The binder covered a surface made mostly of loops, with a short helical stretch at one edge, on a DUF1540 domain-containing protein from Lachnospiraceae. All structures and binding changes described here came from a model's predictions of each variant's interface, and none was measured.

The target sequence: MATLSCDAKNCMHNDAPYCCISHICVGGTKAMTEAETCCDNFKEKGSMAMNSACGQSRPNPMVDIECKACHCVYNENYHCRAEAVNICGPSASVCDETRCATFQAK

The starting antibody Fv, heavy and light variable domains: VH: QVQLQQSGAELARPGASVKLSCKASGYDFTGPHYNWVKQRTGQGLEWIGEIFPEIDDIYYNEKFKGKATLTADKSSSTAYMQLSSLTSEDSAVYFCTRLVAVDDERVAYFDYWGQGTLVTVSA VL: QAVVTQESALTTSPGETVTLTCRSSTGALRDGTTANWVQEKPDHLFTGLIGGTSIRVPGVPARFSGSLIGDKAALTITGAQTEDEAIYFCALTSRKTTVFGGGTKLTVL

Folding the sequences together gives this model.
Amino acid sequence: MATLSCDAKNCMHNDAPYCCISHICVGGTKAMTEAETCCDNFKEKGSMAMNSACGQSRPNPMVDIECKACHCVYNENYHCRAEAVNICGPSASVCDETRCATFQAK
Amino acid sequence: QVQLQQSGAELARPGASVKLSCKASGYDFTGPHYNWVKQRTGQGLEWIGEIFPEIDDIYYNEKFKGKATLTADKSSSTAYMQLSSLTSEDSAVYFCTRLVAVDDERVAYFDYWGQGTLVTVSA
Amino acid sequence: QAVVTQESALTTSPGETVTLTCRSSTGALRDGTTANWVQEKPDHLFTGLIGGTSIRVPGVPARFSGSLIGDKAALTITGAQTEDEAIYFCALTSRKTTVFGGGTKLTVL
């Protein structure tokens, strides 16, 4: 569990600065810089018929973070051990335009 | 020696499927990402997709979704690509290549390539 | 989808410096996108040259270097040799995709 801050305002899960879902995965099995990571759970608002608002769950800053970025110092067996994580993507319209700003190469 | 040995040439009819193999030797199979690439005569290279066998993380070029299926078998150190519903447009040479991450250089690169597998789809 | 464009052919002479370029149809390379360079010699002999835009694959001769020049990735061969006659592909790799260019046929006369 980590405190998550996310500025990807165009994500259907975003309730700035919080994320509505309690579990995310950071992508980037090849990532050597933060720019090579992404939030795999990013989904653009209005991209499908599903509800773009956060569900009835209240936003929780504590999120369970799986991490495919196995070259990050905070990655322990594909799980993030950082106490706080920042996801950045203020102009994102796709997953690849987001990143984990907490990423630090080993 | 790092080596990627691909399976032999395939001759198939339209509508059939073929499964190509890429056997790795000389290193830990689960470290690299395995990429598949198509080359038609007189055309450049087309990236098909990539598999990371350690966690079965797979990405496809949108053009090849539904056409190609990537799998890997850790016990035999072999990556596979199945091509389905073959047409004459699938006739090409197919290559596997590995992408390795190198922590000291903070980079990932393609280094070794398989020898290629010719697929011929004849009516 | 982005299209990756390379020169179709270049001619150089032994000892000369030649630069091959690689650009994306979307303009400047996005943050998080790197260039890879691959050499194809006759009978489908592929070898990796450069990854991460500027890092040589081990064993690649020092005359090969990679860089960014403006919006383009570049492969420079400093002091070209006759055995460098080959087709050179650029690949732009992002988190979830790789896109190859059409390749540059380099002739060394």
């Amino acid at each position: 569990m980590a405190t998550l801050s996310c500025d990807a305002k165009n994500c259907m899960h975003n309730d700035a600065p919080y994320c509505c879902i309690s579990h995310i995965c950071v992508g980037g099995t090849k990532a050597m810089t933060e720019a090579e990571t992404c939030c795999d759970n990013f989904k653009e608002k209005g991209s499908m018929a599903m509800n773009s608002a956060c569900g009835q769950s209240r936003p929780n800053p504590m999120v369970d973070i799986e991490c495919k970025a196995c070259h990050c110092v905070y990655n322990e067996n594909y799980h993030c051990r950082a106490e706080a994580v920042n996801i950045c993507g203020p102009s994102a319209s796709v997953c690849d335009e987001t990143r984990c700003a907490t990423f630090q190469a080993k | 020696q790092v080596q990627l040995q691909q399976s032999g040439a395939e001759l198939a009819r339209p509508g059939a499927s073929v499964k190509l193999s890429c056997k790795a030797s000389g290193y830990d199979f689960t470290g690299p990402h395995y990429n598949w690439v198509k080359q038609r005569t007189g055309q450049g290279l087309e990236w098909i997709g990539e598999i990371f066998p350690e966690i079965d993380d797979i990405y496809y070029n949108e053009k090849f979704k539904g056409k190609a299926t990537l799998t890997a078998d850790k016990s035999s150190s072999t990556a596979y690509m199945q091509l389905s519903s073959l047409t004459s447009e699938d006739s090409a040479v197919y290559f596997c290549t590995r992408l390795v991450a190198v922590d000291d250089e903070r980079v990932a690169y393609f280094d070794y390539w398989g020898q290629g597998t010719l697929v011929t789809v004849s009516a | 989808q982005a299209v990756v464009t390379q020169e179709s052919a270049l001619t150089t002479s032994p000892g000369e410096t030649v630069t091959l370029t690689c650009r994306s149809s979307t303009g400047a390379l996005r943050d998080g996108t790197t260039a890879n360079w691959v050499q194809e010699k006759p009978d489908h002999l592929f070898t990796g040259l450069i990854g991460g835009t500027s890092i040589r694959v081990p064993g690649v001769p020092a005359r090969f270097s990679g860089s960014l020049i403006g919006d383009k990735a570049a492969l420079t061969i400093t002091g070209a040799q006759t055995e460098d006659e080959a087709i050179y592909f650029c690949a732009l790799t992002s988190r979830k995709t790789t896109v190859f260019g059409g390749g540059t046929k380099l002739t060394v006369l």

Residues are numbered sequentially along each chain, without an antibody numbering scheme. At the start, heavy H33 hydrogen-bonded to target T29, while heavy E50 and L99 met target K30. Heavy CDR-H2 also reached target K68 and Y78, and CDR-H3 reached target H71. The light chain lay against target A35 to C38, D96 and R99. Each round mutated the parent sequence, meaning the best design up to that point.

## Round 1: heavy R106G

Heavy R106, in CDR-H3, packed against target A105. With glycine there, computed binding fell sharply. The model found no reliable placement for the antibody. Losing the contact or loosening the loop may have been responsible, at least in this sequence.

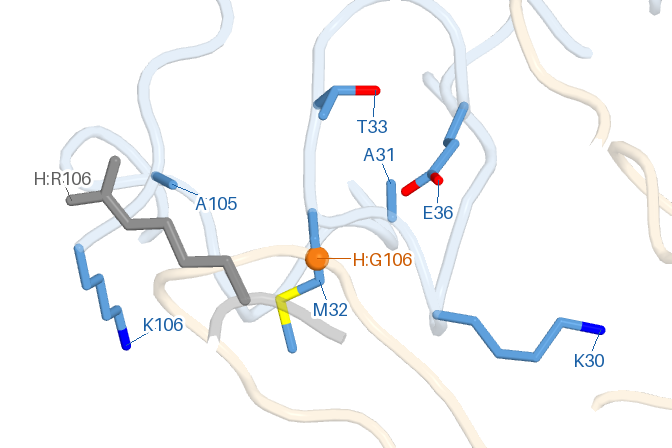
Heavy R106G overlaid on the parent's pose near target M32, A105 and K106, with the old side chain gray, the new one orange and target residues blue. The close-ups each come from a single predicted structure, whose polar contacts are dashed; the text counts only contacts that most of the models share.

## Round 2: heavy I55V/L99Y, light D31S

Heavy I55 touched target K68 and Y78, heavy L99 touched target K30, and light D31 lay against target A35 and formed a salt bridge with target R99. The variant came out behind in the prediction. Tyrosine still met target K30, but valine no longer reached target K68 and serine gave up the salt bridge. These losses may have outweighed small gains elsewhere.

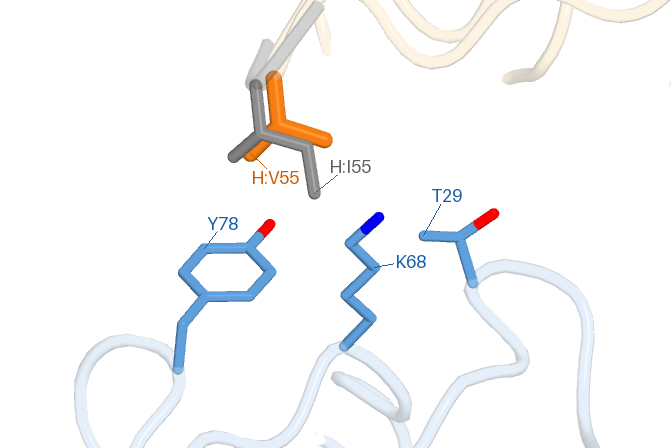
Heavy I55V with target T29, K68 and Y78.

## Round 3: heavy D103E/R106G, light D31E

Heavy D103 hydrogen-bonded to target H71, heavy R106 touched target A105, and light D31 paired with target R99. Computed binding went up, and this became the parent sequence. Heavy E103 kept the hydrogen bond and added packing on target H71 and K106, while light E31 kept its salt bridge. Glutamate's extra reach plausibly helped, though no mutation was isolated. R106G, so costly alone, was accommodated in this company.

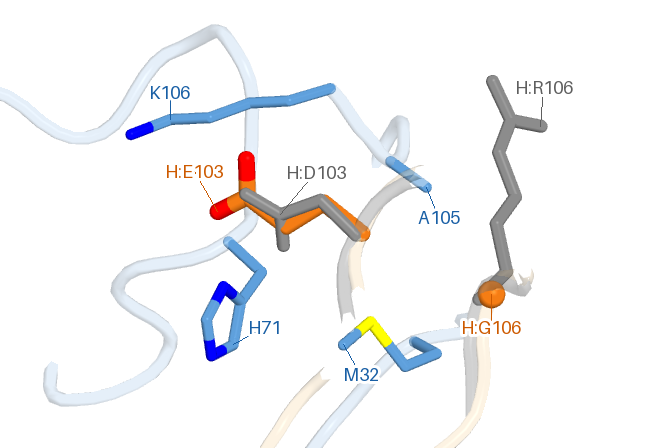
Heavy D103E/R106G with target M32, H71, A105 and K106.

## Round 4: heavy D57E/L99T, light K96N

Heavy D57 packed on target T29 and formed a salt bridge with target K68. Heavy L99 touched target K30, and light K96 touched target D96. Together the mutations were expected to hurt badly. No dependable pose emerged, leaving the cause unresolved.

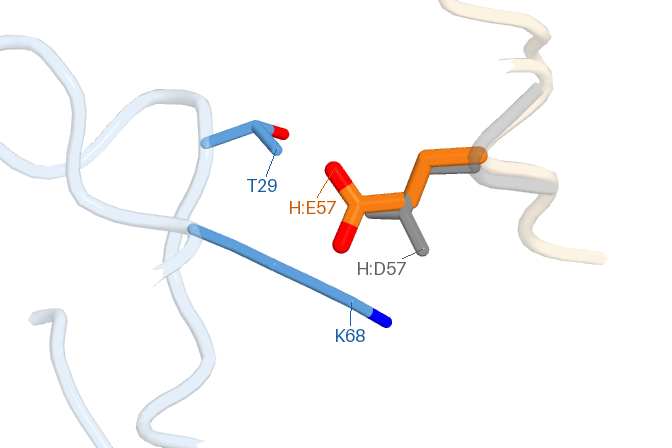
Heavy D57E overlaid on the parent's pose beside target T29 and K68.

## Round 5: heavy F52L/E54K/V102M

Heavy F52 rested on target T29, heavy E54 hydrogen-bonded to target Y78, and heavy V102 grazed target M32. The prediction put this variant far behind. Its placement was uncertain, but removing an aromatic ring and replacing a hydrogen-bond acceptor with a positive charge could both have disturbed CDR-H2.

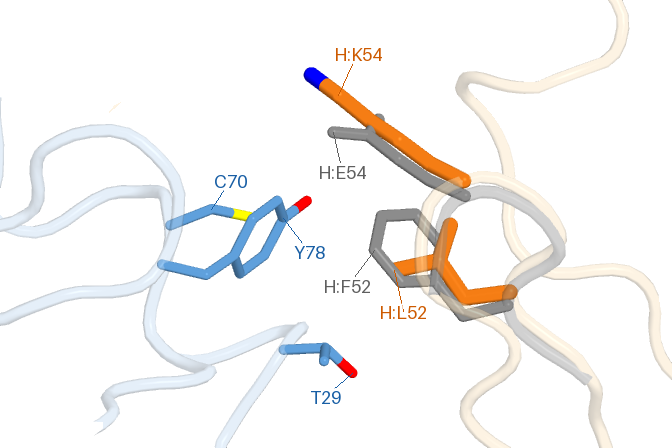
Heavy F52L/E54K overlaid on the parent's pose near target T29, C70 and Y78.

## Round 6: heavy A101G

Heavy A101, in CDR-H3, set its methyl group against target H71. Removing it sent computed binding steeply down. The model could not settle on a pose, perhaps because glycine both removed the contact and made the loop more flexible.

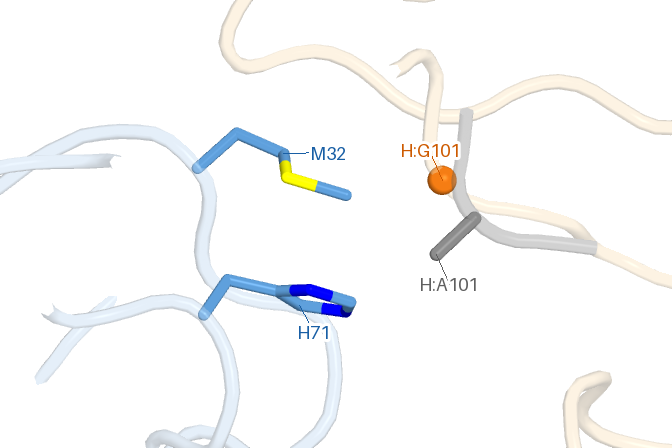
Heavy A101G with target M32 and H71.

## Round 7: heavy D57E

The aspartate that met target T29 and K68 was lengthened by one carbon, this time alone. The variant came out far behind in the prediction, with no trustworthy pose. Keeping the charge was not enough in this parent, and the contacts did not show why.

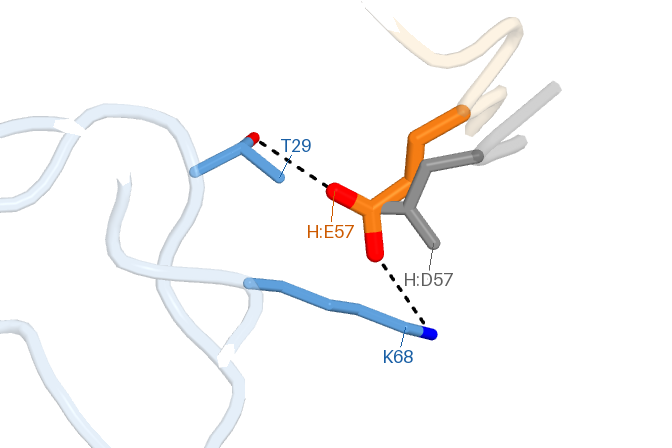
Heavy D57E with target T29 and K68.

## Round 8: heavy E54N

Heavy E54 both packed against and hydrogen-bonded to target Y78. Asparagine was expected to hurt a great deal. The complex could not be placed reliably, so the loss of reach or charge was only a possible explanation.

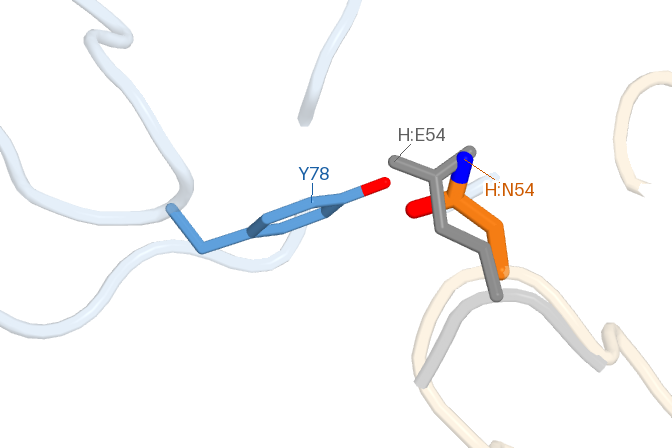
Heavy E54N overlaid on the parent's pose beside target Y78.

## Round 9: heavy A101Y

The alanine touching target H71 became a large aromatic residue. Computed binding dropped a long way. Tyrosine packed on target M32 and H71, but heavy E103 lost its hold on target H71 and K106. The ring probably crowded out its neighbour.

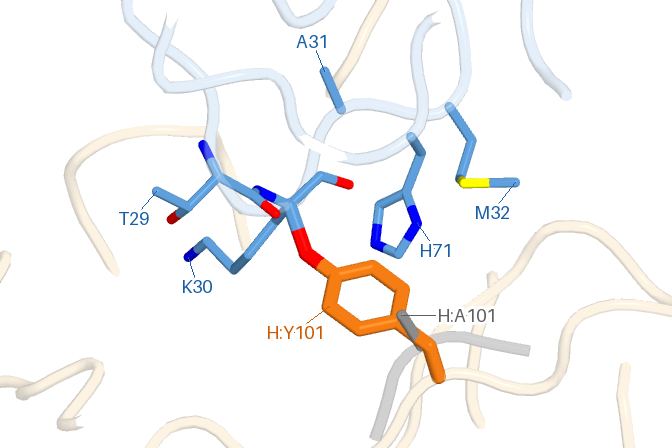
Heavy A101Y with target T29, K30, M32 and H71.

## Round 10: heavy D57S

Heavy D57, the salt-bridge partner of target K68, became a small neutral residue. This left the design far behind its parent in the prediction. No convincing pose remained; serine's inability to form the bridge was a likely contributor.

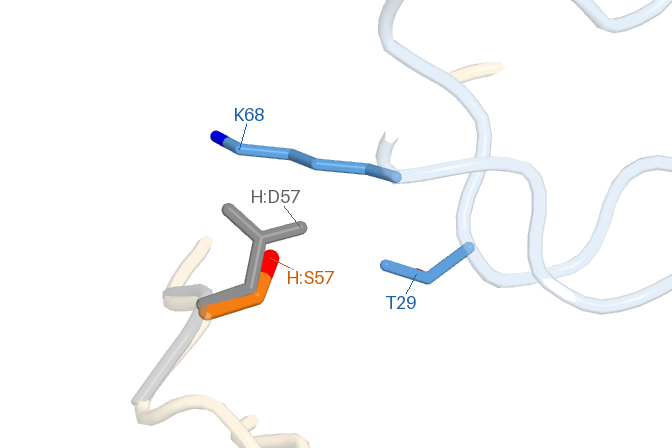
Heavy D57S overlaid on the parent's pose beside target T29 and K68.

## Round 11: heavy D57E/E105L/A108I

Heavy D57 met target T29 and K68, whereas heavy E105 and A108, in CDR-H3, had no consistent target contact. The combination came out ahead in the prediction and became the parent sequence. Heavy E57 kept the salt bridge, heavy I108 packed on target K30, and heavy L105 stayed clear of the target.

Since D57E alone had fared badly, one or both CDR-H3 mutations made the difference. Lysine has a long hydrocarbon stem, and covering it with isoleucine may have steadied the interface.

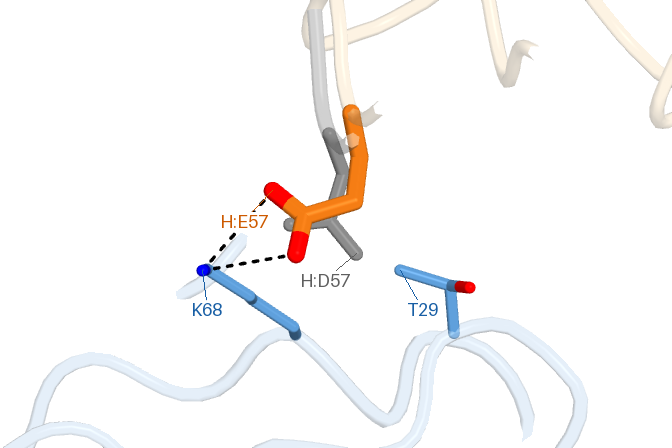
Heavy D57E with target T29 and K68.

## Round 12: light R95I

In the current parent, light R95 of CDR-L3 packed on target G28 and C38, made a backbone hydrogen bond with target K30, and formed salt bridges with target D40 and D96. Isoleucine was expected to help, and it was carried forward. It retained the backbone bond and packed on target E36, C38 and D96, while light K96 took over the bridge to target D40. A compact hydrophobic side chain apparently fitted well when a neighbour could supply the charge.

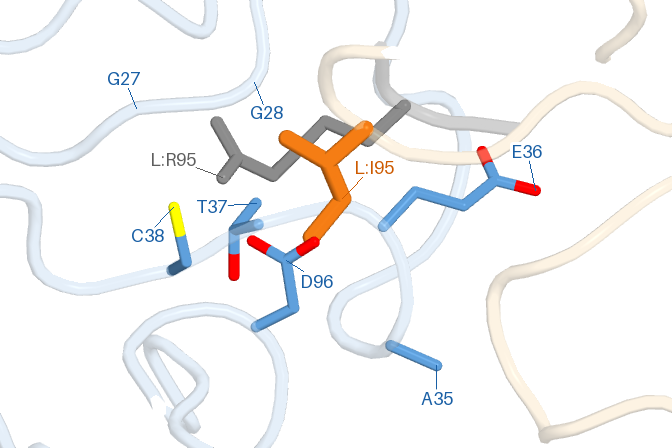
Light R95I with target G28, E36, C38 and D96.

## Round 13: heavy A101I/E103I, light E31R

Heavy A101 touched target H71, heavy E103 engaged target H71 and K106, and light E31 paired with target R99. Computed binding went down heavily. Both isoleucines packed on target M32 and H71, but the hydrogen bond and salt bridge disappeared. Hydrophobic contact seemed a poor substitute, and light R31 may also have repelled target R99.

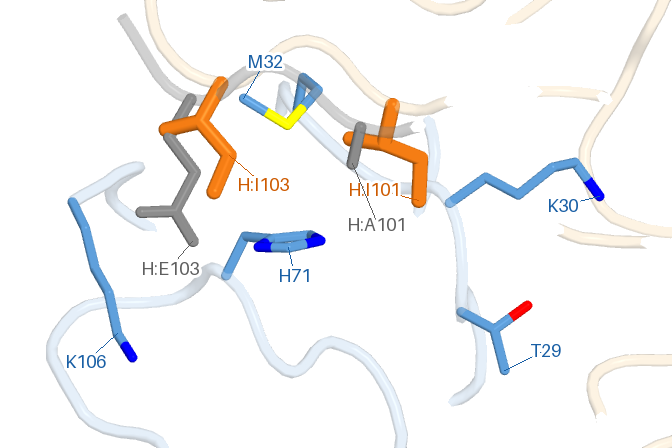
Heavy A101I/E103I with target K30, M32, H71 and K106.

## Round 14: heavy F52I/V107I, light E31R

Heavy F52 now packed on target T29 and C70, heavy V107 brushed target M32, and light E31 bridged to target R99. In the prediction the variant fell far behind, without a reliable pose. The lost ring and reversed charge were both plausible causes.

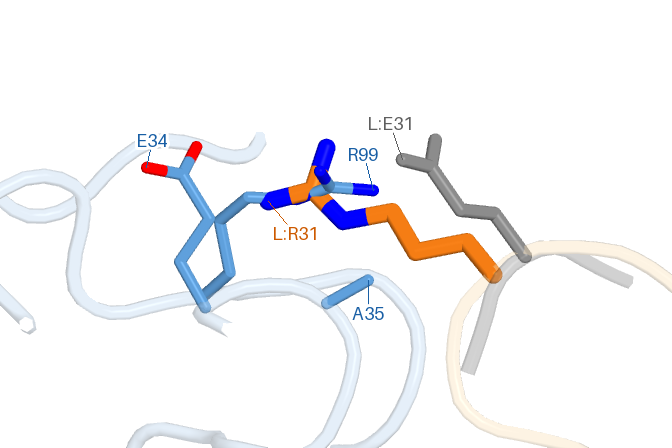
Light E31R overlaid on the parent's pose near target E34, A35 and R99.

## Round 15: heavy H33W/L99F/G106V

Heavy H33 hydrogen-bonded to target T29 and, like heavy L99, packed on target K30; heavy G106 hardly reached target M32. These larger side chains were together expected to hurt. The aromatics preserved the old contacts and valine packed on target M32, so lost contacts could not explain the decline. Crowding was one possibility.

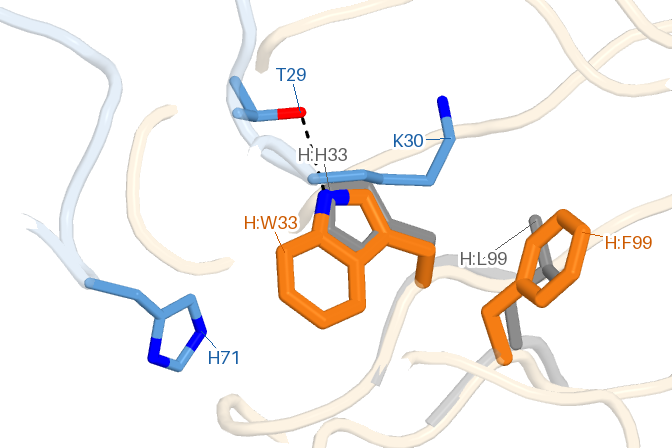
Heavy H33W/L99F with target T29, K30 and H71.

## Round 16: heavy F52D/I55V/A101N

Heavy F52 covered target T29 and C70, heavy I55 touched target K68 and Y78, and heavy A101 touched target H71. Computed binding plunged. The model gave no credible pose, possibly because nonpolar packing was reduced at all these sites at once.

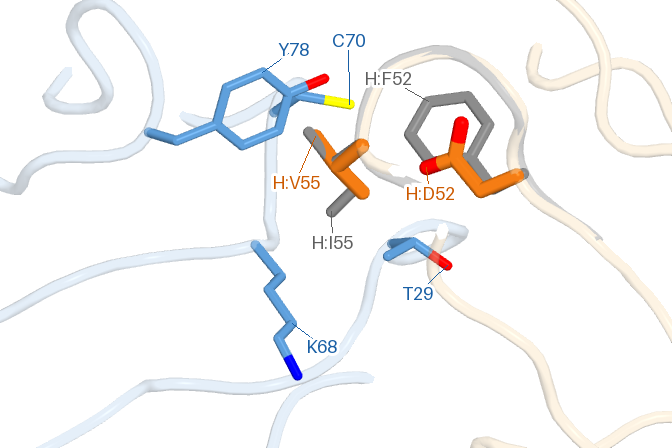
Heavy F52D/I55V overlaid on the parent's pose near target T29, K68, C70 and Y78.

## Round 17: heavy E54F

Phenylalanine replaced the glutamate that hydrogen-bonded to target Y78. It came out behind in the prediction. The ring packed on target Y78, but the hydrogen bond was gone and heavy F52 lost contact with target C70. Packing alone apparently did not replace the polar interaction.

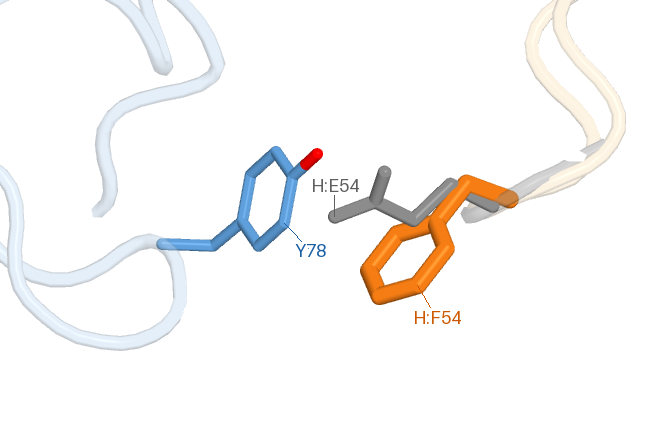
Heavy E54F with target Y78.

## What the target wanted

The best design was that of round 12, carrying heavy D57E/D103E/E105L/R106G/A108I and light D31E/R95I. It came out far ahead of the start in the prediction, with a confidently modelled interface.

Its sequence: VH: QVQLQQSGAELARPGASVKLSCKASGYDFTGPHYNWVKQRTGQGLEWIGEIFPEIDEIYYNEKFKGKATLTADKSSSTAYMQLSSLTSEDSAVYFCTRLVAVEDLGVIYFDYWGQGTLVTVSA VL: QAVVTQESALTTSPGETVTLTCRSSTGALREGTTANWVQEKPDHLFTGLIGGTSIRVPGVPARFSGSLIGDKAALTITGAQTEDEAIYFCALTSIKTTVFGGGTKLTVL

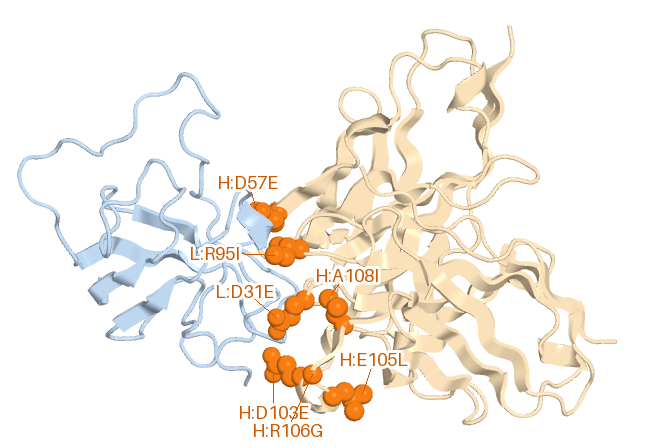
The whole final complex, with the target pale blue, the binder pale orange and side chains that differ from the start as orange spheres.

The predictions favored surrounding target K30 with an acid, heavy E50, and aliphatic side chains, heavy L99 and I108. Beside it, heavy H33 and the ring of heavy F52 held target T29, and heavy I55 spanned target K68 and Y78. Every variant replacing heavy F52, I55 or L99 fell behind, though always with other mutations present.

Around this core, the model preferred acids: heavy E54 for target Y78, heavy E57 for target K68, heavy E103 for target H71 and K106, and light E31 for target R99. Alanine was the best residue tried at heavy 101. In the light chain, isoleucine at 95 suited the patch around target C38, while K96 and R30 supplied positive charges for target D40 and E97.

The predictions argued against neutralizing or reversing those acids, shrinking or enlarging heavy A101, and adding aromatic bulk around target K30. They also argued against judging a mutation apart from its background: heavy R106G and D57E each lowered computed binding alone, yet both belonged to the best design.